Replacements in a nanobody directed at an EthD domain-containing protein

The target was an EthD domain-containing protein from the fungal group leotiomyceta, possibly a single domain of it, with this sequence: MPVVTTVMYPNEDDATFDLKYYTETHMALVDKHWKELGLIGWSISNGHPSGTKPLYSVACTLVWQSREHAEKAMAHESTQQVFGDVPNFSNKEPILLAGDVVKTSGLPEL

The site combined helices, strands with accessible backbone, and loops bearing glutamates. The starting binder was a 113-residue nanobody: QVQLQESGGGLVQAGGSLRLSCAASGNTRYINQIGWYRQAPGKEREFVAAIINNGSTYYADSVKGRFTISRDNAKNTVYLQMNSLKPEDTAVYYCASNWGRYWGQGTQVTVSS

Co-folded model of the target and the binder:
């Protein structure tokens, strides 16, 4: 059963984020290390104002083959390289939300 | 910034138990993961156990069934309960957060035969 990890970068007043590095360089590192560990795919979105400043500037949704795959990946030594790259694009630590897929509707296949 | 302080190391006989503590302070709301790593003399540092902020836990194969990682959010402290200790578990144990962004100073665990 697939599971999701959502990675969110805080949009505090002093936050900086290099979206080009993130999407081009960092996500290549993610693919390099995590695809072989059961990562199915990912998508990145940025926050759009809808009357108020969004709490998070950038979010990444990662989909894993199973809970076991995601758990093993988070314990794998290569994951230190992925999270160790964060200072190259963000001056804020991300916040992670991990959970099972409860329901899906109307999405194109990724 | 996050600061980590290990405690609870010491000398114990094989088959014994020990509980390590990792107290976190500073900007703790951004801690996504706390892990334990260990380094024996002449060996590379190796992963032992970790807990993610959603409560998920992970263990190296060599410690599964013997070690338990847990968290007390009110105290910002992570524990490593080590049971059925073996001489091979002798090492300096390090607490680290966010997959190695911040490290503690280490605490010695020595298991005598």
């Amino acid at each position: 059963m697939p599971v999701v990890t959502t990675v969110m970068y805080p949009n505090e007043d002093d936050a900086t984020f290099d979206l080009k590095y993130y999407t081009e360089t960092h996500m290549a590192l993610v693919d390099k290390h995590w695809k072989e560990l059961g990562l199915i795919g990912w998508s990145i979105s940025n926050g759009h104002p809808s009357g108020t400043k969004p709490l998070y500037s950038v979010a990444c949704t990662l989909v894993w083959q199973s809970r076991e795959h995601a758990e093993k990946a988070m314990a794998h030594e290569s994951t230190q390289q992925v999270f160790g790259d964060v200072p190259n694009f963000s001056n804020k630590e991300p916040i992670l939300l991990a959970g099972d897929v409860v329901k899906t509707s109307g999405l194109p296949e990724l | 910034q996050v600061q980590l302080q290990e405690s609870g190391g010491g000398l114990v006989q094989a088959g014994g138990s020990l509980r390590l503590s990792c107290a976190a302070s500073g900007n703790t709301r951004y801690i996504n993961q706390i892990g334990w790593y260990r380094q024996a003399p002449g060996k590379e540092r190796e992963f032992v156990a970790a807990i993610i902020n959603n409560g998920s836990t992970y263990y190296a194969d060599s410690v599964k069934g013997r070690f338990t990682i847990s968290r007390d959010n009110a105290k910002n402290t992570v524990y490593l309960q080590m049971n059925s200790l073996k001489p091979e578990d002798t090492a300096v144990y390090y607490c680290a957060s966010n997959w190695g962004r911040y490290w503690g100073q280490g605490t010695q665990v020595t298991v005598s035969s």

All structures and changes in binding described here were predicted by computation rather than measured. Numbering is sequential along each chain and follows no antibody scheme.

In the starting model, the binder's CDR1 loop met target Pro10, Glu12 and Glu93 through Leu96. CDR2 reached from the strand at target Leu96 and Ala98 to the helix bearing Glu71, Met74 and Ala75, while CDR3 lay against target Met74, Thr79, Phe83, Pro87 and Glu93. Each round modified the best binder so far, called the parent sequence.

In round 1, the binder with Tyr30 to Phe in CDR1 and Tyr102 to His in CDR3 was predicted to be comparable to the parent sequence, which was retained. Tyr30 had hydrogen-bonded to target Glu12 and rested against Pro10, Glu93 and Ile95. Phenylalanine, lacking the hydroxyl, only leaned on Glu12. His102 lost a marginal contact with target Glu93, and binder Asn54 lost its hydrogen bond to the target Ala98 backbone, all at little apparent net cost.

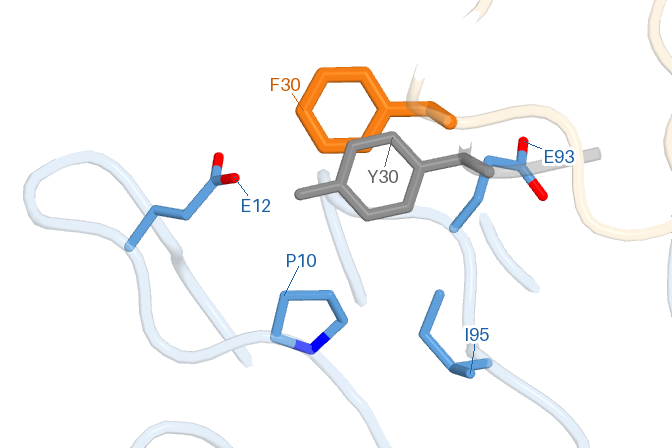
Tyr30 to Phe, with the old side chain gray, the new one orange, and target Pro10, Glu12, Glu93 and Ile95 blue. In every panel, a dashed line is a polar contact in that particular model; the discussion ignores those that don't recur across predictions.

In round 2, predicted affinity after Tyr58 to Lys stood below that of the parent sequence. This CDR2 tyrosine had covered Glu71, Met74 and Ala75 on the target helix, and the variant could not be placed reliably. A flexible, charged chain probably substituted poorly for the broad ring, even with a glutamate nearby.

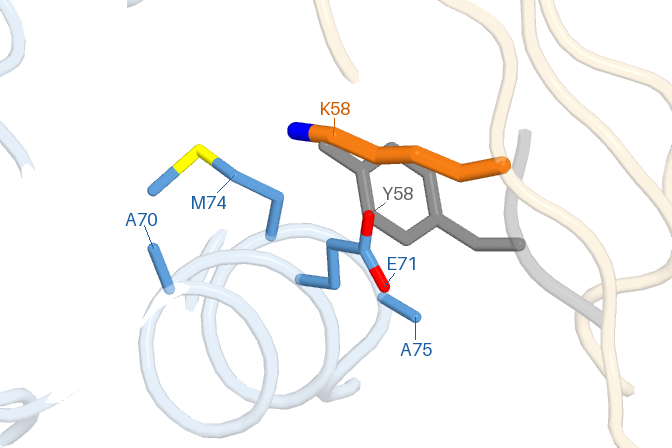
Tyr58 to Lys beside target Ala70, Glu71, Met74 and Ala75.

Round 3 evaluated Tyr30 to Lys with Gly100 to Phe, and the result was modelled as a looser binder than the parent sequence. Gly100 in CDR3 had only grazed target Gln80, and the new contacts were uncertain. Either losing the ring beside target Pro10 and Ile95 or crowding CDR3 could have been responsible.

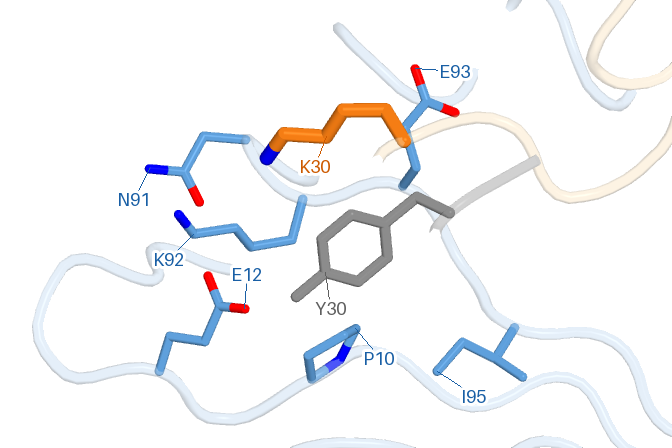
Tyr30 to Lys near target Pro10, Glu12, Glu93 and Ile95.

When Tyr58 to Asp was introduced in round 4, predicted binding was impaired. No dependable arrangement emerged. Aspartate was probably too short to cover target Met74 and Ala75, and its charge may have been repelled by Glu71.

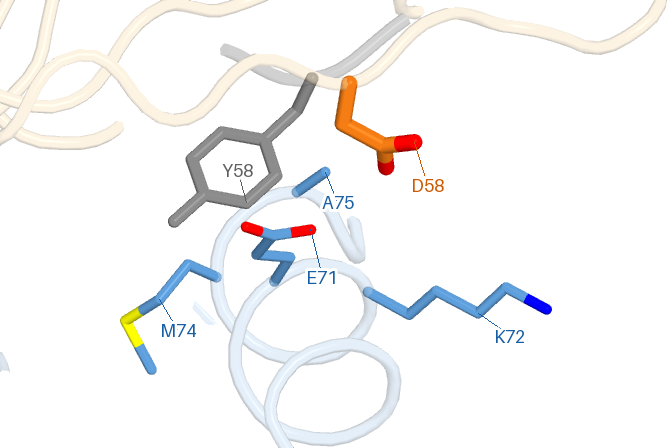
Tyr58 to Asp beside target Glu71, Lys72, Met74 and Ala75.

In round 5, the binder with Tyr58 to Arg and Tyr102 to Arg was a weaker predicted hit than the parent sequence, and its position on the target was unresolved. The two effects could not be separated, although the result fitted the earlier losses when a charged residue replaced the ring against the target helix.

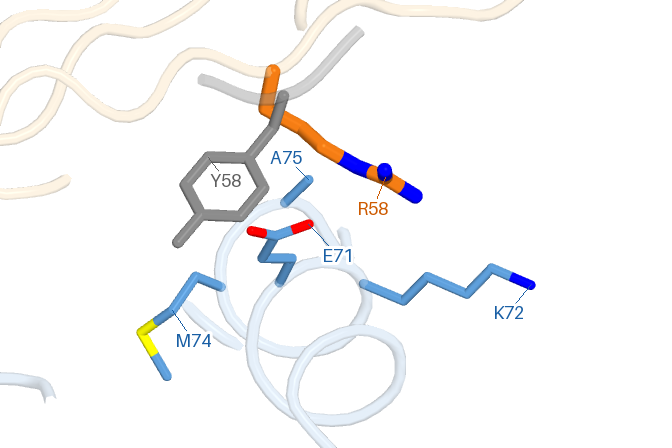
Tyr58 to Arg beside target Glu71, Lys72, Met74 and Ala75.

In round 6, computed affinity after Arg101 to Lys fell below that of the parent sequence. This CDR3 arginine had formed a salt bridge with target Glu93, hydrogen-bonded to the Phe83 backbone and lain against Pro87. The variant gave no trustworthy geometry. Because lysine kept the charge, the loss suggested a need for arginine's reach or its several hydrogen-bond donors.

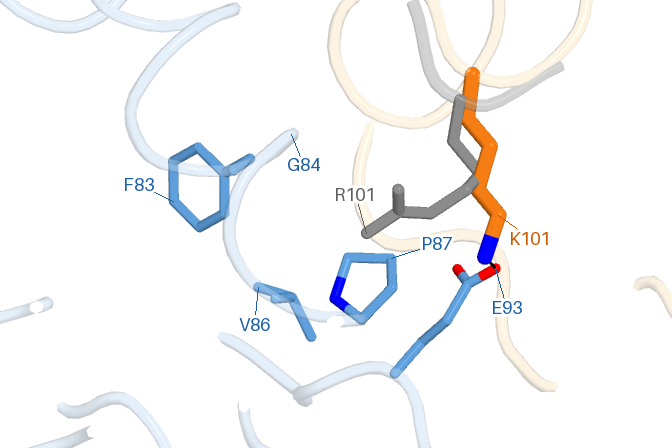
Arg101 to Lys among target Phe83, Pro87 and Glu93.

Round 7 tested Arg101 to Met, giving a binder expected to hold the target more loosely than the parent sequence. Its contacts could not be established. Methionine offers a long nonpolar chain but can reproduce neither the salt bridge to target Glu93 nor the hydrogen bond to Phe83, which plausibly explained the decline.

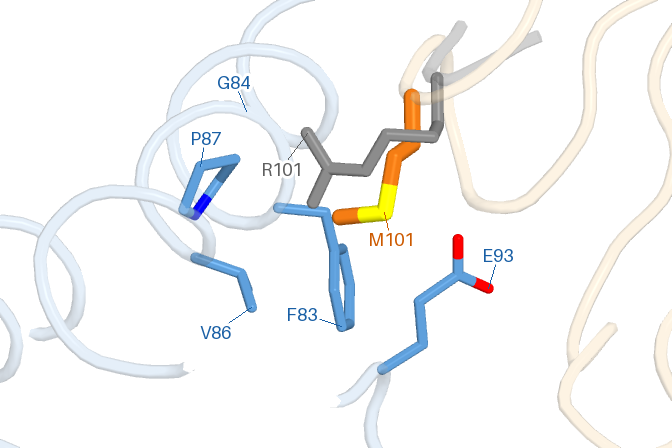
Arg101 to Met among target Phe83, Pro87 and Glu93.

With Asn32 to Asp in round 8, predicted binding improved, and the variant became the parent sequence. In CDR1, Asn32 had hydrogen-bonded to the backbone of target Pro94 and Leu96. Aspartate kept the Leu96 bond and the contact with Ile95. Elsewhere, binder Ile52, Asn54 and Asn98 settled against target Leu96, Leu97 and Glu93, respectively, while binder Trp99 lost its hydrogen bond to the target Met74 backbone. The gain may have come from this wider adjustment.

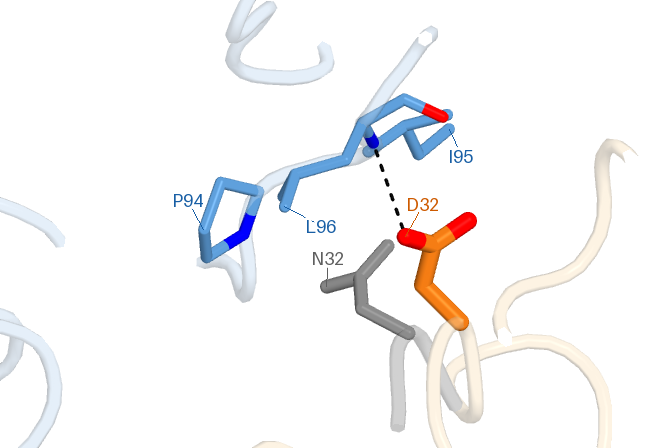
Asn32 to Asp alongside target Pro94, Ile95 and Leu96.

In round 9, the binder with Ile52 to Phe was predicted to be far weaker than the parent sequence. Ile52 in CDR2 had made a hydrophobic contact with target Leu96, and the variant could not be positioned with confidence. The larger, rigid ring may not have fitted against the strand.

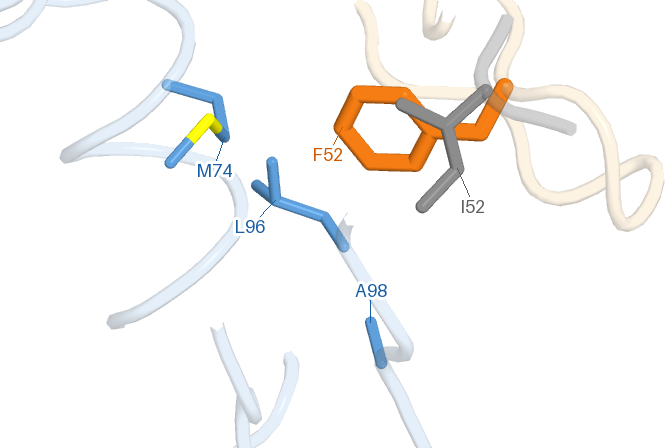
Ile52 to Phe near target Met74, Leu96 and Ala98.

In round 10, modelled affinity after Ile52 to Gly and Tyr59 to Trp stood far below that of the parent sequence, with no reliable complex. Glycine removed the side chain that met target Leu96, whereas Tyr59 in CDR2 had merely brushed target Ala75. Lost hydrophobic contact was a plausible cause, but the tryptophan could also have contributed.

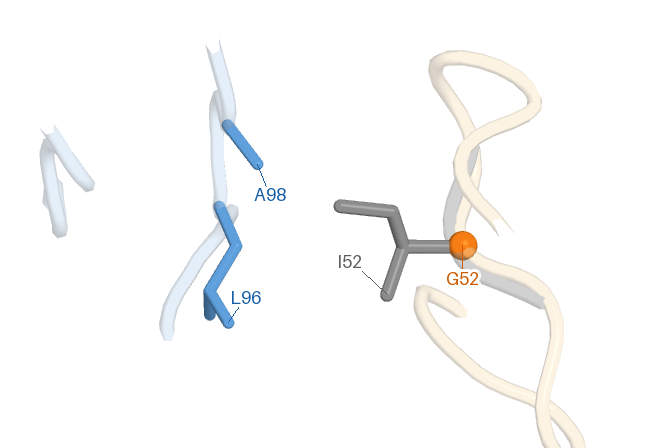
Ile52 to Gly, overlaid on the earlier design's pose, with target Leu96 and Ala98.

Round 11 examined Tyr59 to Ile, which gave a looser predicted binder than the parent sequence. The faint contact with target Ala75 disappeared, while binder Lys64 gained a salt bridge to target Glu71. These contacts did not explain the decline.

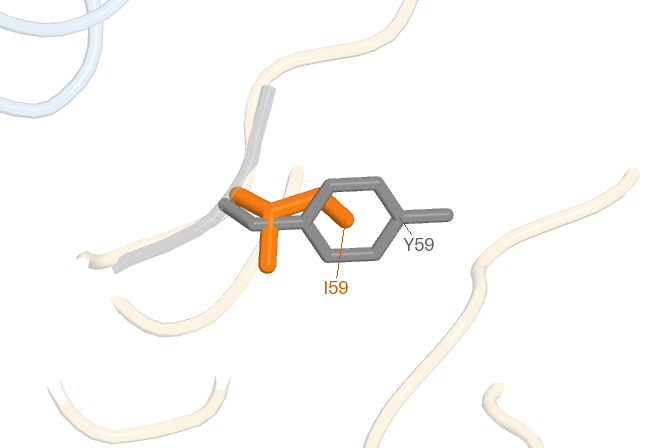
Tyr59 to Ile, with no target residue close enough to be drawn.

When Ser56 to Val was introduced in round 12, computed binding improved, and the replacement joined Asp32 in the parent sequence. The CDR2 serine had scarcely reached target Ala98, whereas valine sat against it. A small, branched hydrophobic group probably suited the alanine's methyl better than a hydroxyl did.

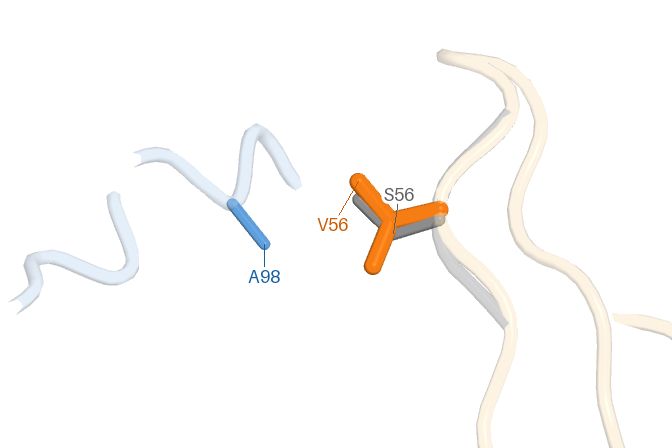
Ser56 to Val beside target Ala98.

In round 13, the binder with Asn98 to Gln and Arg101 to Asn was a far weaker predicted hit than the parent sequence. Both original residues had contacted target Glu93, and the variant's placement was uncertain. Short, neutral asparagine could not preserve arginine's salt bridge, consistent with the other losses at binder position 101, though the glutamine's share remained unknown.

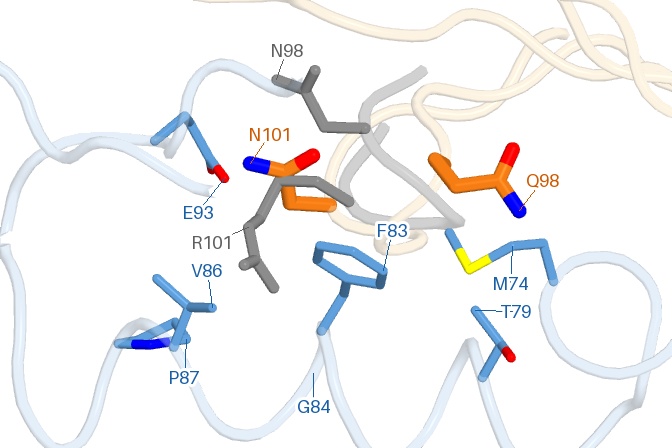
Arg101 to Asn and Asn98 to Gln, overlaid on the earlier design's pose, with target Phe83, Pro87 and Glu93.

In round 14, predicted affinity after Tyr30 to Ile and Tyr59 to His stood level with that of the parent sequence, which was kept. Ile30 gave up the hydrogen bond to target Glu12 and only skimmed Glu93, and His59 made no persistent contact. As in round 1, that hydrogen bond appeared dispensable.

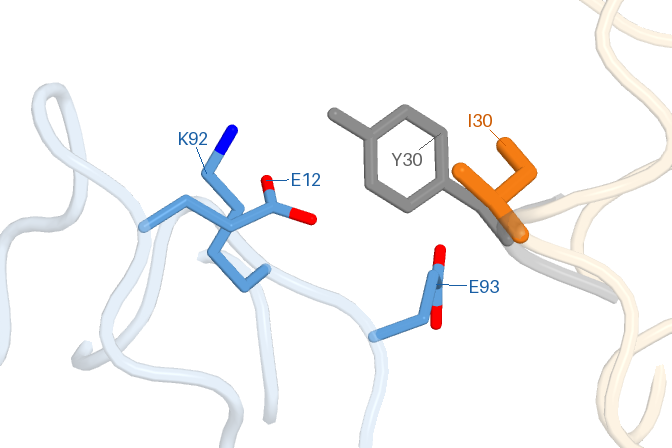
Tyr30 to Ile near target Glu12, Lys92 and Glu93.

Round 15 evaluated Asn98 to Arg with Trp99 to Val, and the resulting binder, modelled as tighter, became the parent sequence. The nanobody shifted, and these CDR3 positions roughly exchanged partners. Asn98 had touched target Glu93, whereas Arg98 lay against target Phe83 and hydrogen-bonded to the Met74 backbone. Trp99 had covered target Met74, Thr79 and Phe83, whereas Val99 nestled among target Val86, Pro87, Glu93 and Pro94, a largely nonpolar patch.

Binder Gln33 also gained a hydrogen bond to the target Pro94 backbone, and binder Ile52 extended onto target Leu97 and Ala98. Binder Tyr30 lost its bond to target Glu12, and binder Asp32 left target Ile95 and Leu96. The benefit probably reflected the new overall fit and could not be assigned to either replacement alone.

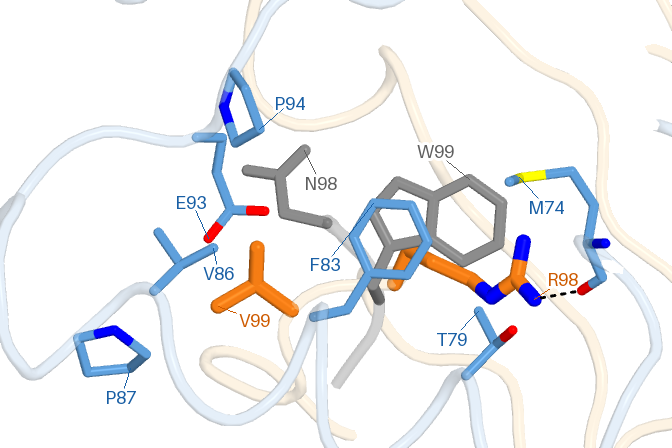
Trp99 to Val and Asn98 to Arg, with the old binder overlaid on the new pose, near target Met74, Phe83, Val86, Pro87 and Glu93.

When Tyr58 to Asp was introduced into this parent sequence in round 16, predicted binding was greatly impaired, and the replacement was dropped. Tyr58 had still rested on target Glu71 and Met74, and the variant yielded no credible placement. The ring apparently remained important after the shift.

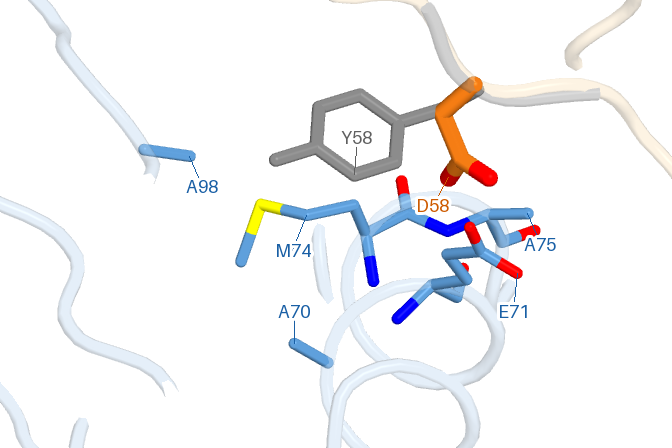
Tyr58 to Asp, overlaid on the earlier design's pose, with target Glu71, Met74 and Ala75.

The best design overall came from round 15 and carried Asn32 to Asp, Ser56 to Val, Asn98 to Arg and Trp99 to Val. Its predicted binding was far better than that of the starting nanobody, with moderate confidence in the modelled interface. Its sequence was: QVQLQESGGGLVQAGGSLRLSCAASGNTRYIDQIGWYRQAPGKEREFVAAIINNGVTYYADSVKGRFTISRDNAKNTVYLQMNSLKPEDTAVYYCASRVGRYWGQGTQVTVSS

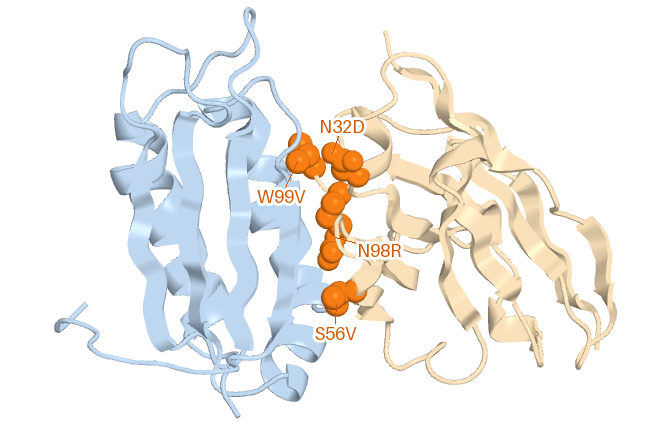
The whole final complex, with the target pale blue, the binder pale orange and side chains that differ from the start as orange spheres.

For this target, the predictions favored a binder with aromatic Tyr58 against target Glu71 and Met74, and compact hydrophobic Ile52 and Val56 along target Leu96 through Ala98. Binder Gln33, Asn53 and Asn54 supplied hydrogen bonds to the target backbone, and binder Arg29 and Phe47 met target Glu12 and Ala75, although none of these was varied. In CDR3, the predictions favored Arg101 for its salt bridge to target Glu93, together with the pair of Arg98 at target Met74 and Phe83 and Val99 in the neighboring nonpolar patch. Binder Asp32 helped when introduced, but its role after the shift was untested. The predictions disfavored charged residues at binder position 58, phenylalanine and possibly glycine at 52, isoleucine at 59, and every tested replacement of Arg101.